Side-chain changes in a minibinder against a DUF4440 domain-containing protein

The target, a DUF4440 domain-containing protein from Pseudomonadota: MQTANAATPQEEASAFFLKFAAAQNAHDIAAVRALLWDSPDFLWVTRGVQIRGAKAALDNFSSYYSGTWQLEPEMDKLSVRALTADTMQILVPVVFTRGNPGQTPQKAKFLISQTLIRAADGWHVATILPVADTQLK

The starting design, a 92-residue minibinder: GPDYTEEEEEAARERARELLAEKARGELPDPDEVLEASRILAQHDDAGRAFYALGSIYEERRFAERYPEKVRLFEGLVDEREELLRRLRAAQ

The two are predicted to dock like this:
Amino acid sequence: MQTANAATPQEEASAFFLKFAAAQNAHDIAAVRALLWDSPDFLWVTRGVQIRGAKAALDNFSSYYSGTWQLEPEMDKLSVRALTADTMQILVPVVFTRGNPGQTPQKAKFLISQTLIRAADGWHVATILPVADTQLK
Amino acid sequence: GPDYTEEEEEAARERARELLAEKARGELPDPDEVLEASRILAQHDDAGRAFYALGSIYEERRFAERYPEKVRLFEGLVDEREELLRRLRAAQ
């Protein structure tokens, strides 16, 4: 019998991803850094390019902030798989508005997969895998 | 504990579903209704799915640009809910 309520994996994942999206939308590199797993084994894979390590990821996010970079997460469709007590996977549809400086921004919808690792100071994203979702057009 | 009854919480869940449907249809939900639902759901310990689902509305570009005060208030509710969850976890 549980004597106090505790966060479920669903709620912990939701809180994490909302905070991640808000940091990205504020273009707040320090807030984003705090949410990344600080390891050379961090991985972001997109279009066959592997962005390895938190530093490289932060450099890439920072370059996006020179233009248009905004996330609209569909939080009501966020799902989570709790793999261990310290590891979970998020799947969440996200509409991105993206554009280089001086170009008209374009919207695109992705199914974002993230693997989260729990540390003493909270959850951190270790892997980011965006998947294009052709049904979201 | 929560300042709202179970009936009020259930009504807020239903309203949250309706507001999310309005957003899905391309409509701009009423900011006062979104915030009211958020306040009720933030305090109920098993309402987290509905509470965070409303985040979709606050993070939508039109809503955020037009109603930045509502976004700031929601961010405060998120902080309060995270503190609640930390206290509940520590009590174990």

The site on the target had two sides. One was a helix bearing Gln10, Glu11, Leu18, Lys19 and Asn25, preceded by a loop around Asn5. The other was a strand and loop running from Gln70 to Leu78. The binder met this surface mainly with its third and fifth helices.

Nothing was tested at the bench, so all structures and effects on binding are a model's predictions. Each variant was made from, and compared with, the best design up to that point, called the working design.

Tyr52Met, in the binder's third helix, was predicted to be very damaging. The tyrosine had lain against target Glu11, Ser14, Ala15 and Leu18, and with methionine the model found no reliable placement for the binder. A thin, flexible side chain probably could not cover that stretch of helix as a broad ring did.

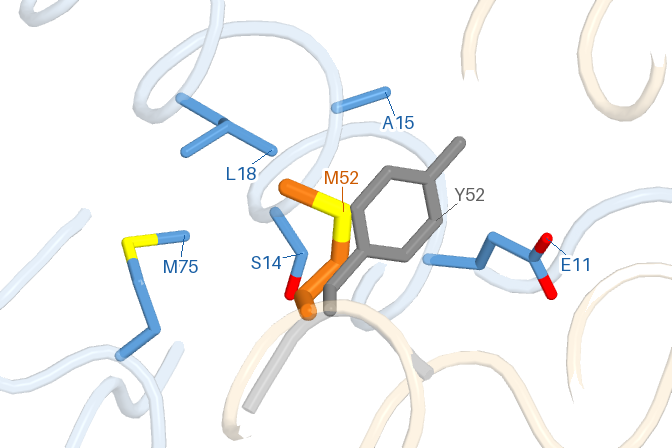
Tyr52Met laid onto the working design's pose, with the old side chain gray, the new one orange, and target Glu11, Ser14, Ala15, Leu18 and Met75 blue. Here and below, any dashes link polar atoms that lie close in one sampled model; the text counts only contacts that most of the models share.

Leu88Tyr, in the fifth helix, was predicted to be tolerated but brought no gain. Leucine had rested on target Asn5, and tyrosine reached Ala6 as well. Covering more of this loop seemed to be worth little, and leucine stayed.

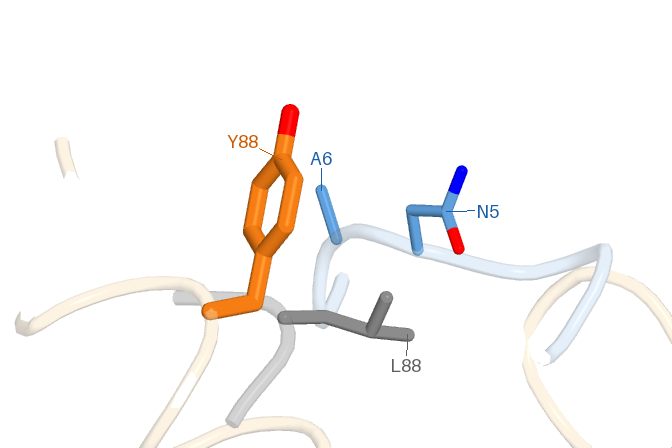
Leu88Tyr beside target Asn5 and Ala6.

Ala53Tyr made the design far less likely to bind, by the model. The alanine, on the third helix, had fitted its methyl group against target Asp76, whereas the variant had no dependable bound structure. There was probably too little room for a ring.

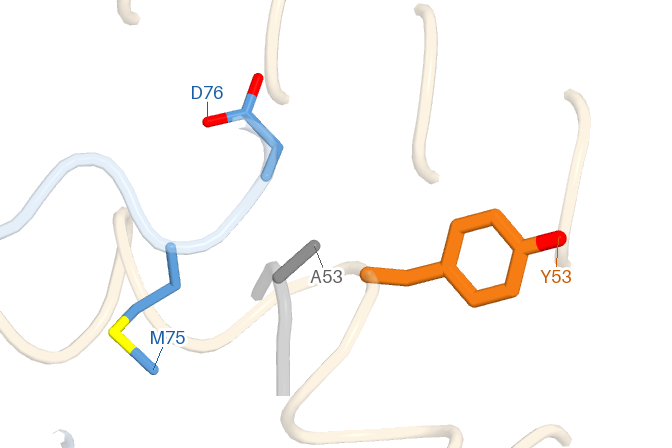
Ala53Tyr overlaid on the working design's pose, near target Met75 and Asp76.

With Leu88Asn, the design was expected to bind about as well as before. Asparagine kept the contact with target Asn5 and added a hydrogen bond to its backbone. Such a bond may simply replace one to water, which could explain the lack of benefit. The change was not kept.

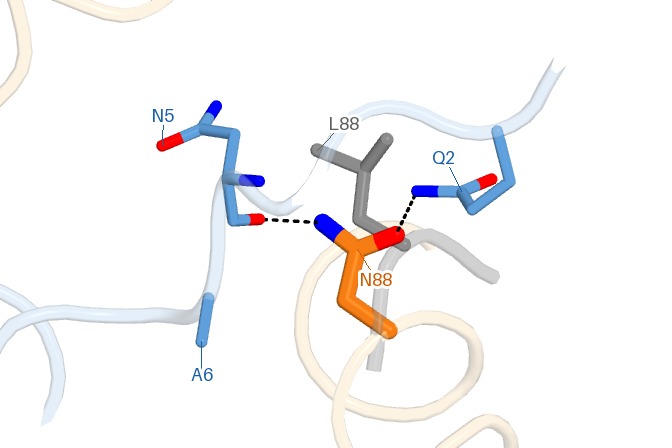
Leu88Asn with target Gln2, Asn5 and Ala6.

Asp45Pro, in the loop before the third helix, was predicted to be advantageous and entered the working design. Aspartate had only grazed target Asn5 and Glu11, proline made no lasting contact, and binder Glu59 lost its contact with target Leu18. The contacts therefore did not explain the gain. Proline restricts the backbone and may have steadied the loop.

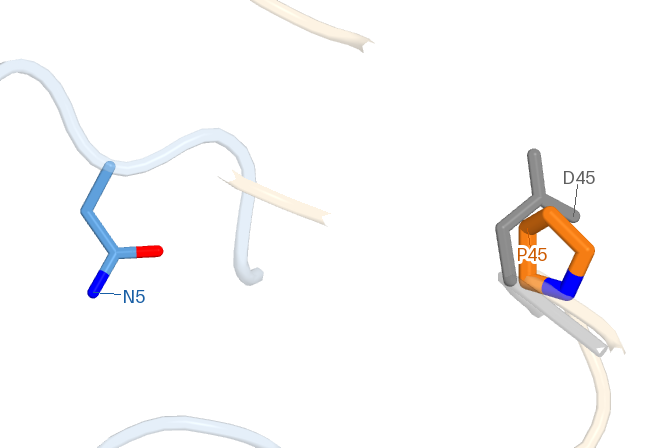
Asp45Pro near target Asn5.

The Gly55Phe variant was expected to be a much weaker binder. Glycine, in the third helix, had lain just within reach of target Leu18 and Met75, and phenylalanine left the binding arrangement uncertain. Those hydrophobic neighbours might seem to invite a ring, but having no side chain may have let the helix sit close.

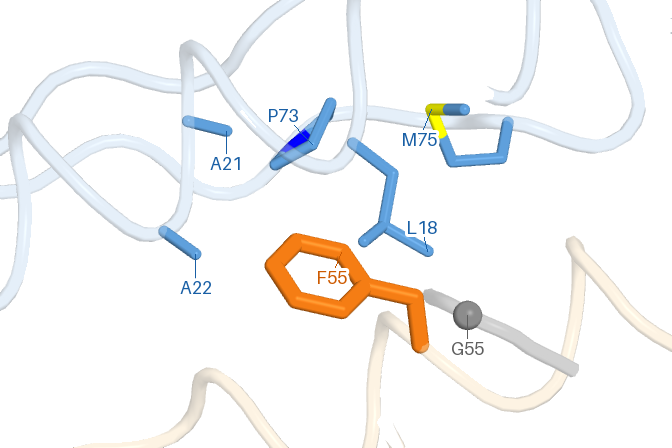
Gly55Phe among target Leu18, Ala21, Ala22, Pro73 and Met75.

Gly55Tyr was predicted to be severely damaging. The light contact with target Leu18 and Met75 again gave way to an uncertain complex. A hydroxyl on the ring did not help, which suggested that bulk was the difficulty, and glycine remained.

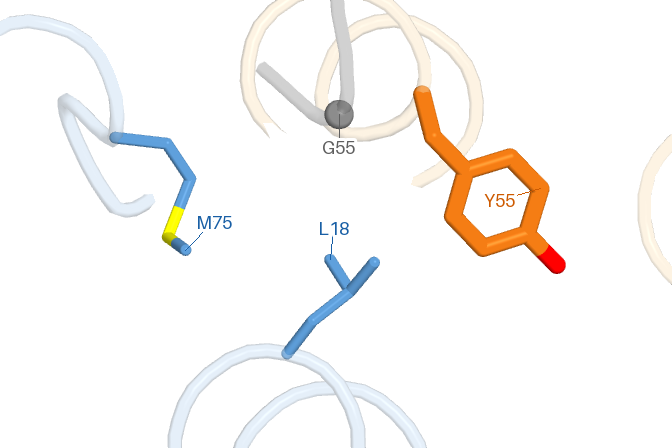
Gly55Tyr beside target Leu18 and Met75.

Glu60Ser, in the loop after the third helix, made the design far more likely to bind, by the model. Glutamate had held its negative charge close to target Glu72, while the small, neutral serine only brushed that residue. Next door, binder Arg61 gained a backbone hydrogen bond to target Glu72. Removing the repulsion probably let this segment settle against the target strand. The change was carried forward.

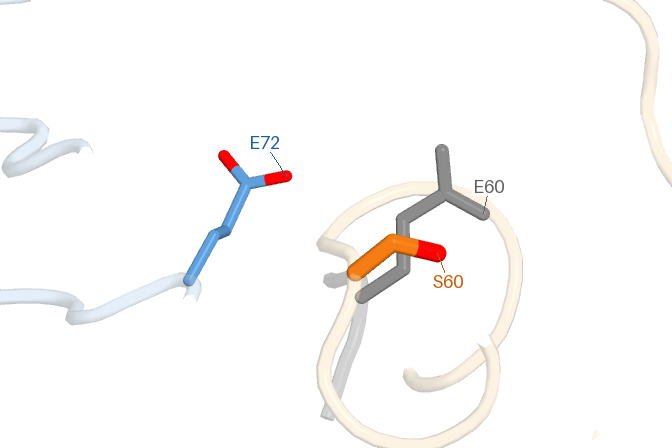
Glu60Ser next to target Glu72.

Arg49Gln, in the third helix, was predicted to be tolerated. Arginine had leaned on target Gln10 and hydrogen-bonded to it, and glutamine held no consistent contact, so that interaction appeared dispensable. With nothing gained, the working design kept arginine.

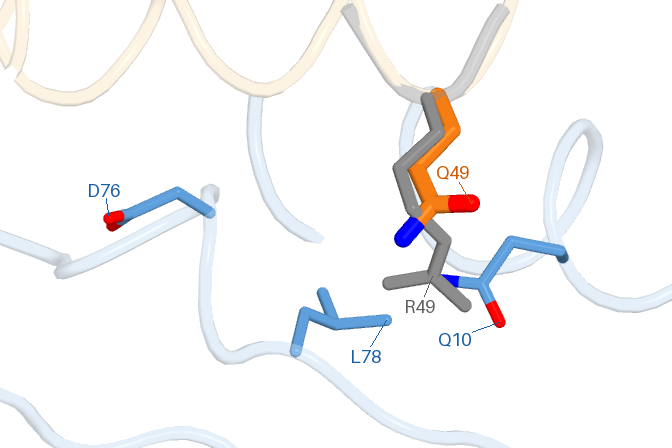
Arg49Gln with target Gln10, Asp76 and Leu78.

Arg81His was expected to give a far weaker binder. From the fifth helix, arginine had formed a salt bridge with target Glu11, and the histidine variant could not be placed with confidence. Histidine is shorter and mostly uncharged at neutral pH, so it likely lacked both the reach and the charge for this pairing.

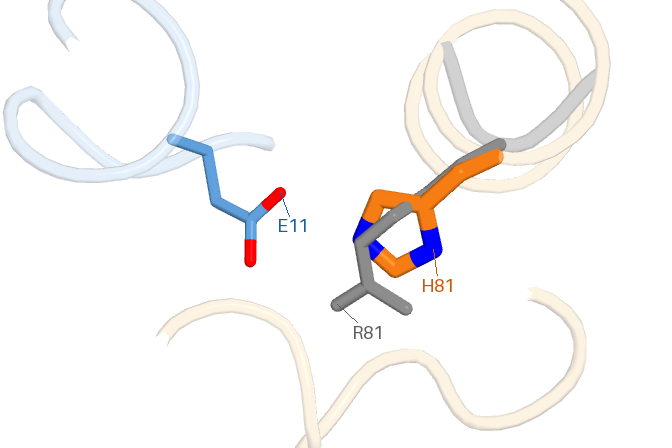
Arg81His laid onto the working design's pose, facing target Glu11.

With Arg61Val, in the fourth helix, binding became much less likely, by the model. Arginine had stretched over target Gln70 and Glu72, with a hydrogen bond to the first and a backbone hydrogen bond to the second. Valine yielded no convincing complex. Its short, branched, nonpolar side chain presumably could neither span the strand nor bond to target Gln70.

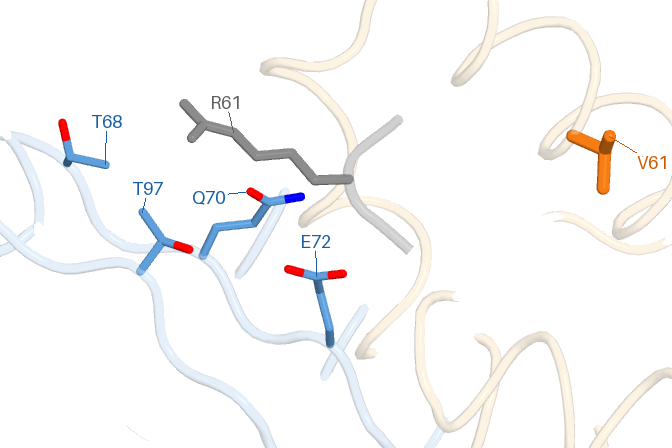
Arg61Val overlaid on the working design's pose, with target Thr68, Gln70, Glu72 and Thr97.

Ser56Lys was predicted to be highly damaging. This third-helix serine had hydrogen-bonded to the backbone of target Met75 and Asp76 and to the Asp76 side chain. With lysine, no trustworthy binding mode emerged. Although a positive charge might seem to suit a nearby aspartate, the long side chain probably could not fit where a hydroxyl had nestled against the loop.

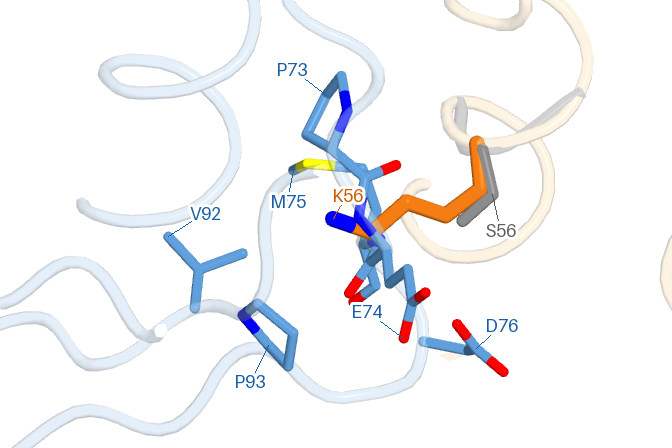
Ser56Lys laid onto the working design's pose, near target Pro73, Glu74, Met75 and Asp76.

Asp79Ser, in the fifth helix, left the design about as likely to bind, by the model. Aspartate had scarcely reached target Lys19, and serine made no persistent contact. The opposite charges had apparently contributed little, and the change was not adopted.

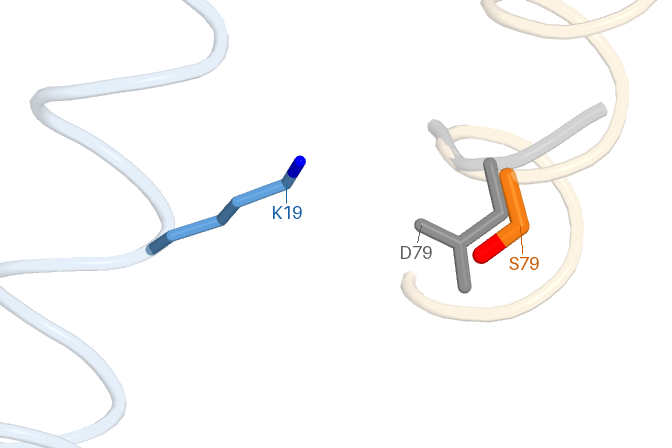
Asp79Ser near target Lys19.

The Tyr52Asn variant was expected to be a much weaker binder. Without the ring lying along target Glu11, Ser14, Ala15 and Leu18, the model could not settle on a complex. A small polar residue had now failed like the hydrophobic methionine, pointing to the size and flat shape of tyrosine as the useful features.

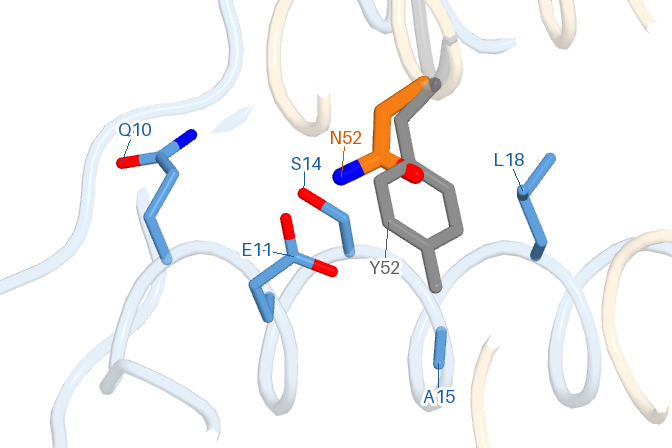
Tyr52Asn overlaid on the working design's pose, with target Gln10, Glu11, Ser14, Ala15 and Leu18.

Arg49Leu was predicted to be damaging. Leucine still touched target Gln10 but could not hydrogen-bond to it. That loss alone was a poor explanation, since glutamine had given up the same bond at no apparent cost. The position may simply have suited a polar side chain better than a greasy one, and arginine stayed.

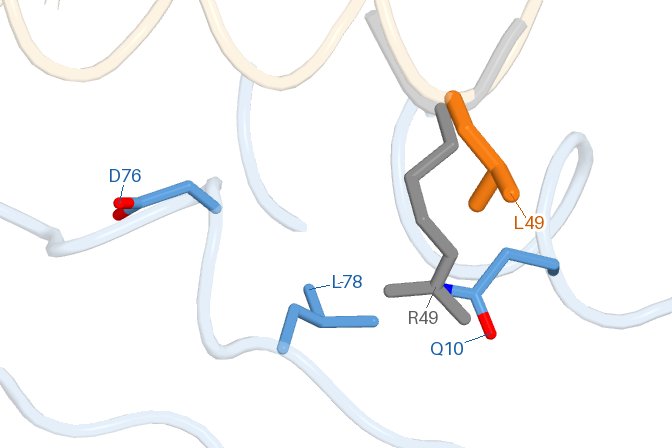
Arg49Leu with target Gln10, Asp76 and Leu78.

Glu59Met, at the end of the third helix, was expected to make a stronger binder. Glutamate had hydrogen-bonded to target Asn25 and rested on Pro73. Methionine gave up the bond, kept the proline contact and added target Ala21 and Ala22. This small nonpolar patch probably suited a flexible hydrophobic side chain better than a charged one. The change joined the working design.

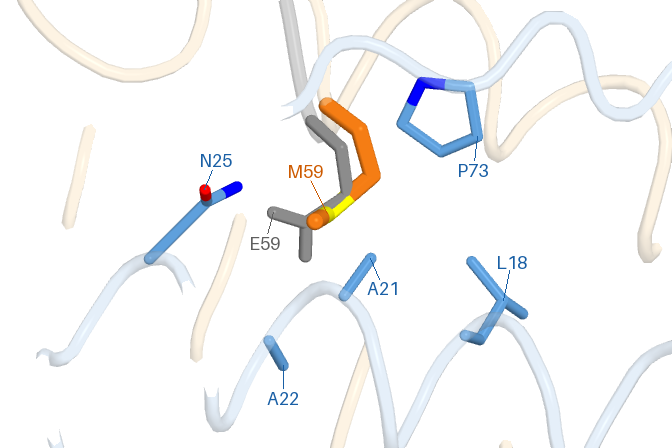
Glu59Met among target Leu18, Ala21, Ala22, Asn25 and Pro73.

Gly55Tyr, made on this updated working design, was predicted to be very damaging. This time the contacts could be read: where glycine had hardly met the target, tyrosine pressed on Leu18, Pro73 and Met75 and hydrogen-bonded to the Ala22 backbone. Binder Tyr52 gained a hydrogen bond to target Glu11, binder Ser56 gained one to the target Pro73 backbone, and binder Val78 reached target Leu18. However, Ser56 lost its bonds to target Asp76, and binder Met59 came away from target Ala21. The ring seemed to win its contacts by displacing more valuable ones, and glycine was retained.

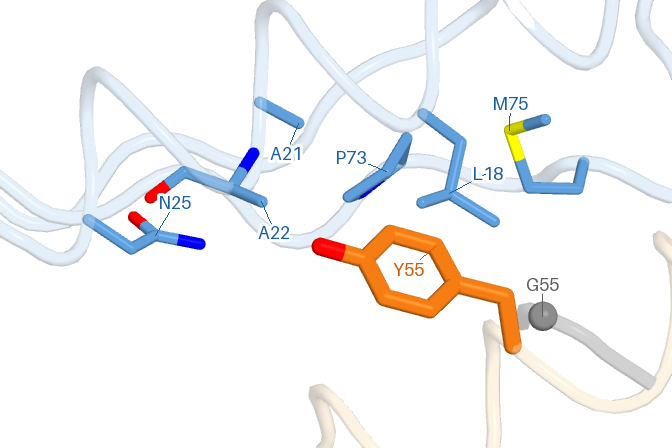
Gly55Tyr among target Leu18, Ala21, Ala22, Asn25, Pro73 and Met75.

Ser56Thr was predicted to be tolerated, without any advantage. Threonine preserved the hydrogen bonds to target Met75 and Asp76 and also touched Glu74, while binder Glu82 and Leu88 lost contact with target Ala15 and Asn5, respectively. Set beside the lysine result, this suggested that a small side chain with a hydroxyl was what mattered. Serine stayed.

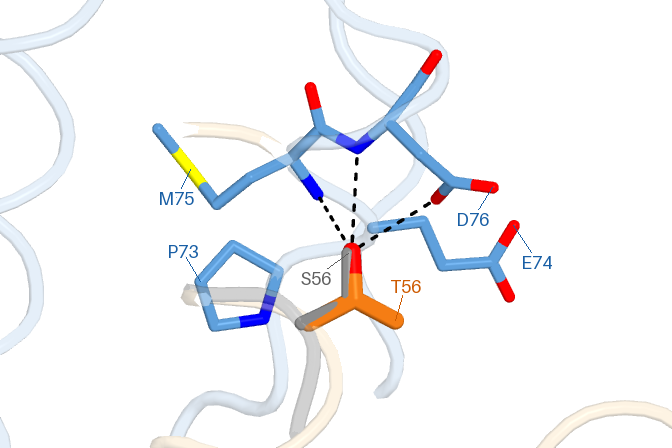
Ser56Thr beside target Pro73, Glu74, Met75 and Asp76.

The best design overall combined Asp45Pro, Glu59Met and Glu60Ser, and it was expected to be a much stronger binder than the starting design.

Its sequence: GPDYTEEEEEAARERARELLAEKARGELPDPDEVLEASRILAQHPDAGRAFYALGSIYMSRRFAERYPEKVRLFEGLVDEREELLRRLRAAQ

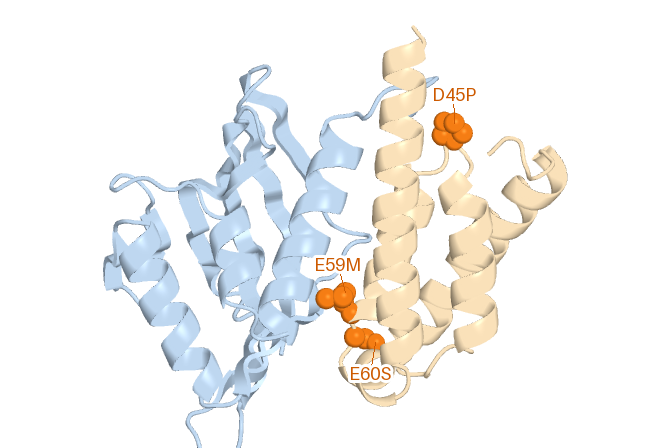
The whole final complex, with the target pale blue, the binder pale orange and the side chains that differ from the start as orange spheres.

Against the target helix, the predictions favored a broad aromatic ring at binder position 52 and a long, positive arginine at 81 to pair with target Glu11. Binder Phe74 on target Leu18, binder Leu85 on target Glu11 and the salt bridge from binder Glu82 to target Lys19 added to this side, though none was varied. Against the target strand and loop, they favored serine or threonine at binder position 56 and arginine at 61. Methionine at 59 linked the two sides through target Ala21, Ala22 and Pro73. A small neutral residue at binder position 60 and proline at 45 helped with little or no direct contact, while 79 and 88 accepted the changes tried.

The things to avoid, by the model, were a negative charge beside target Glu72, leucine in place of a polar residue at binder position 49, and large side chains at 53, 55 and 56, where the third helix appeared to need a close approach to the target.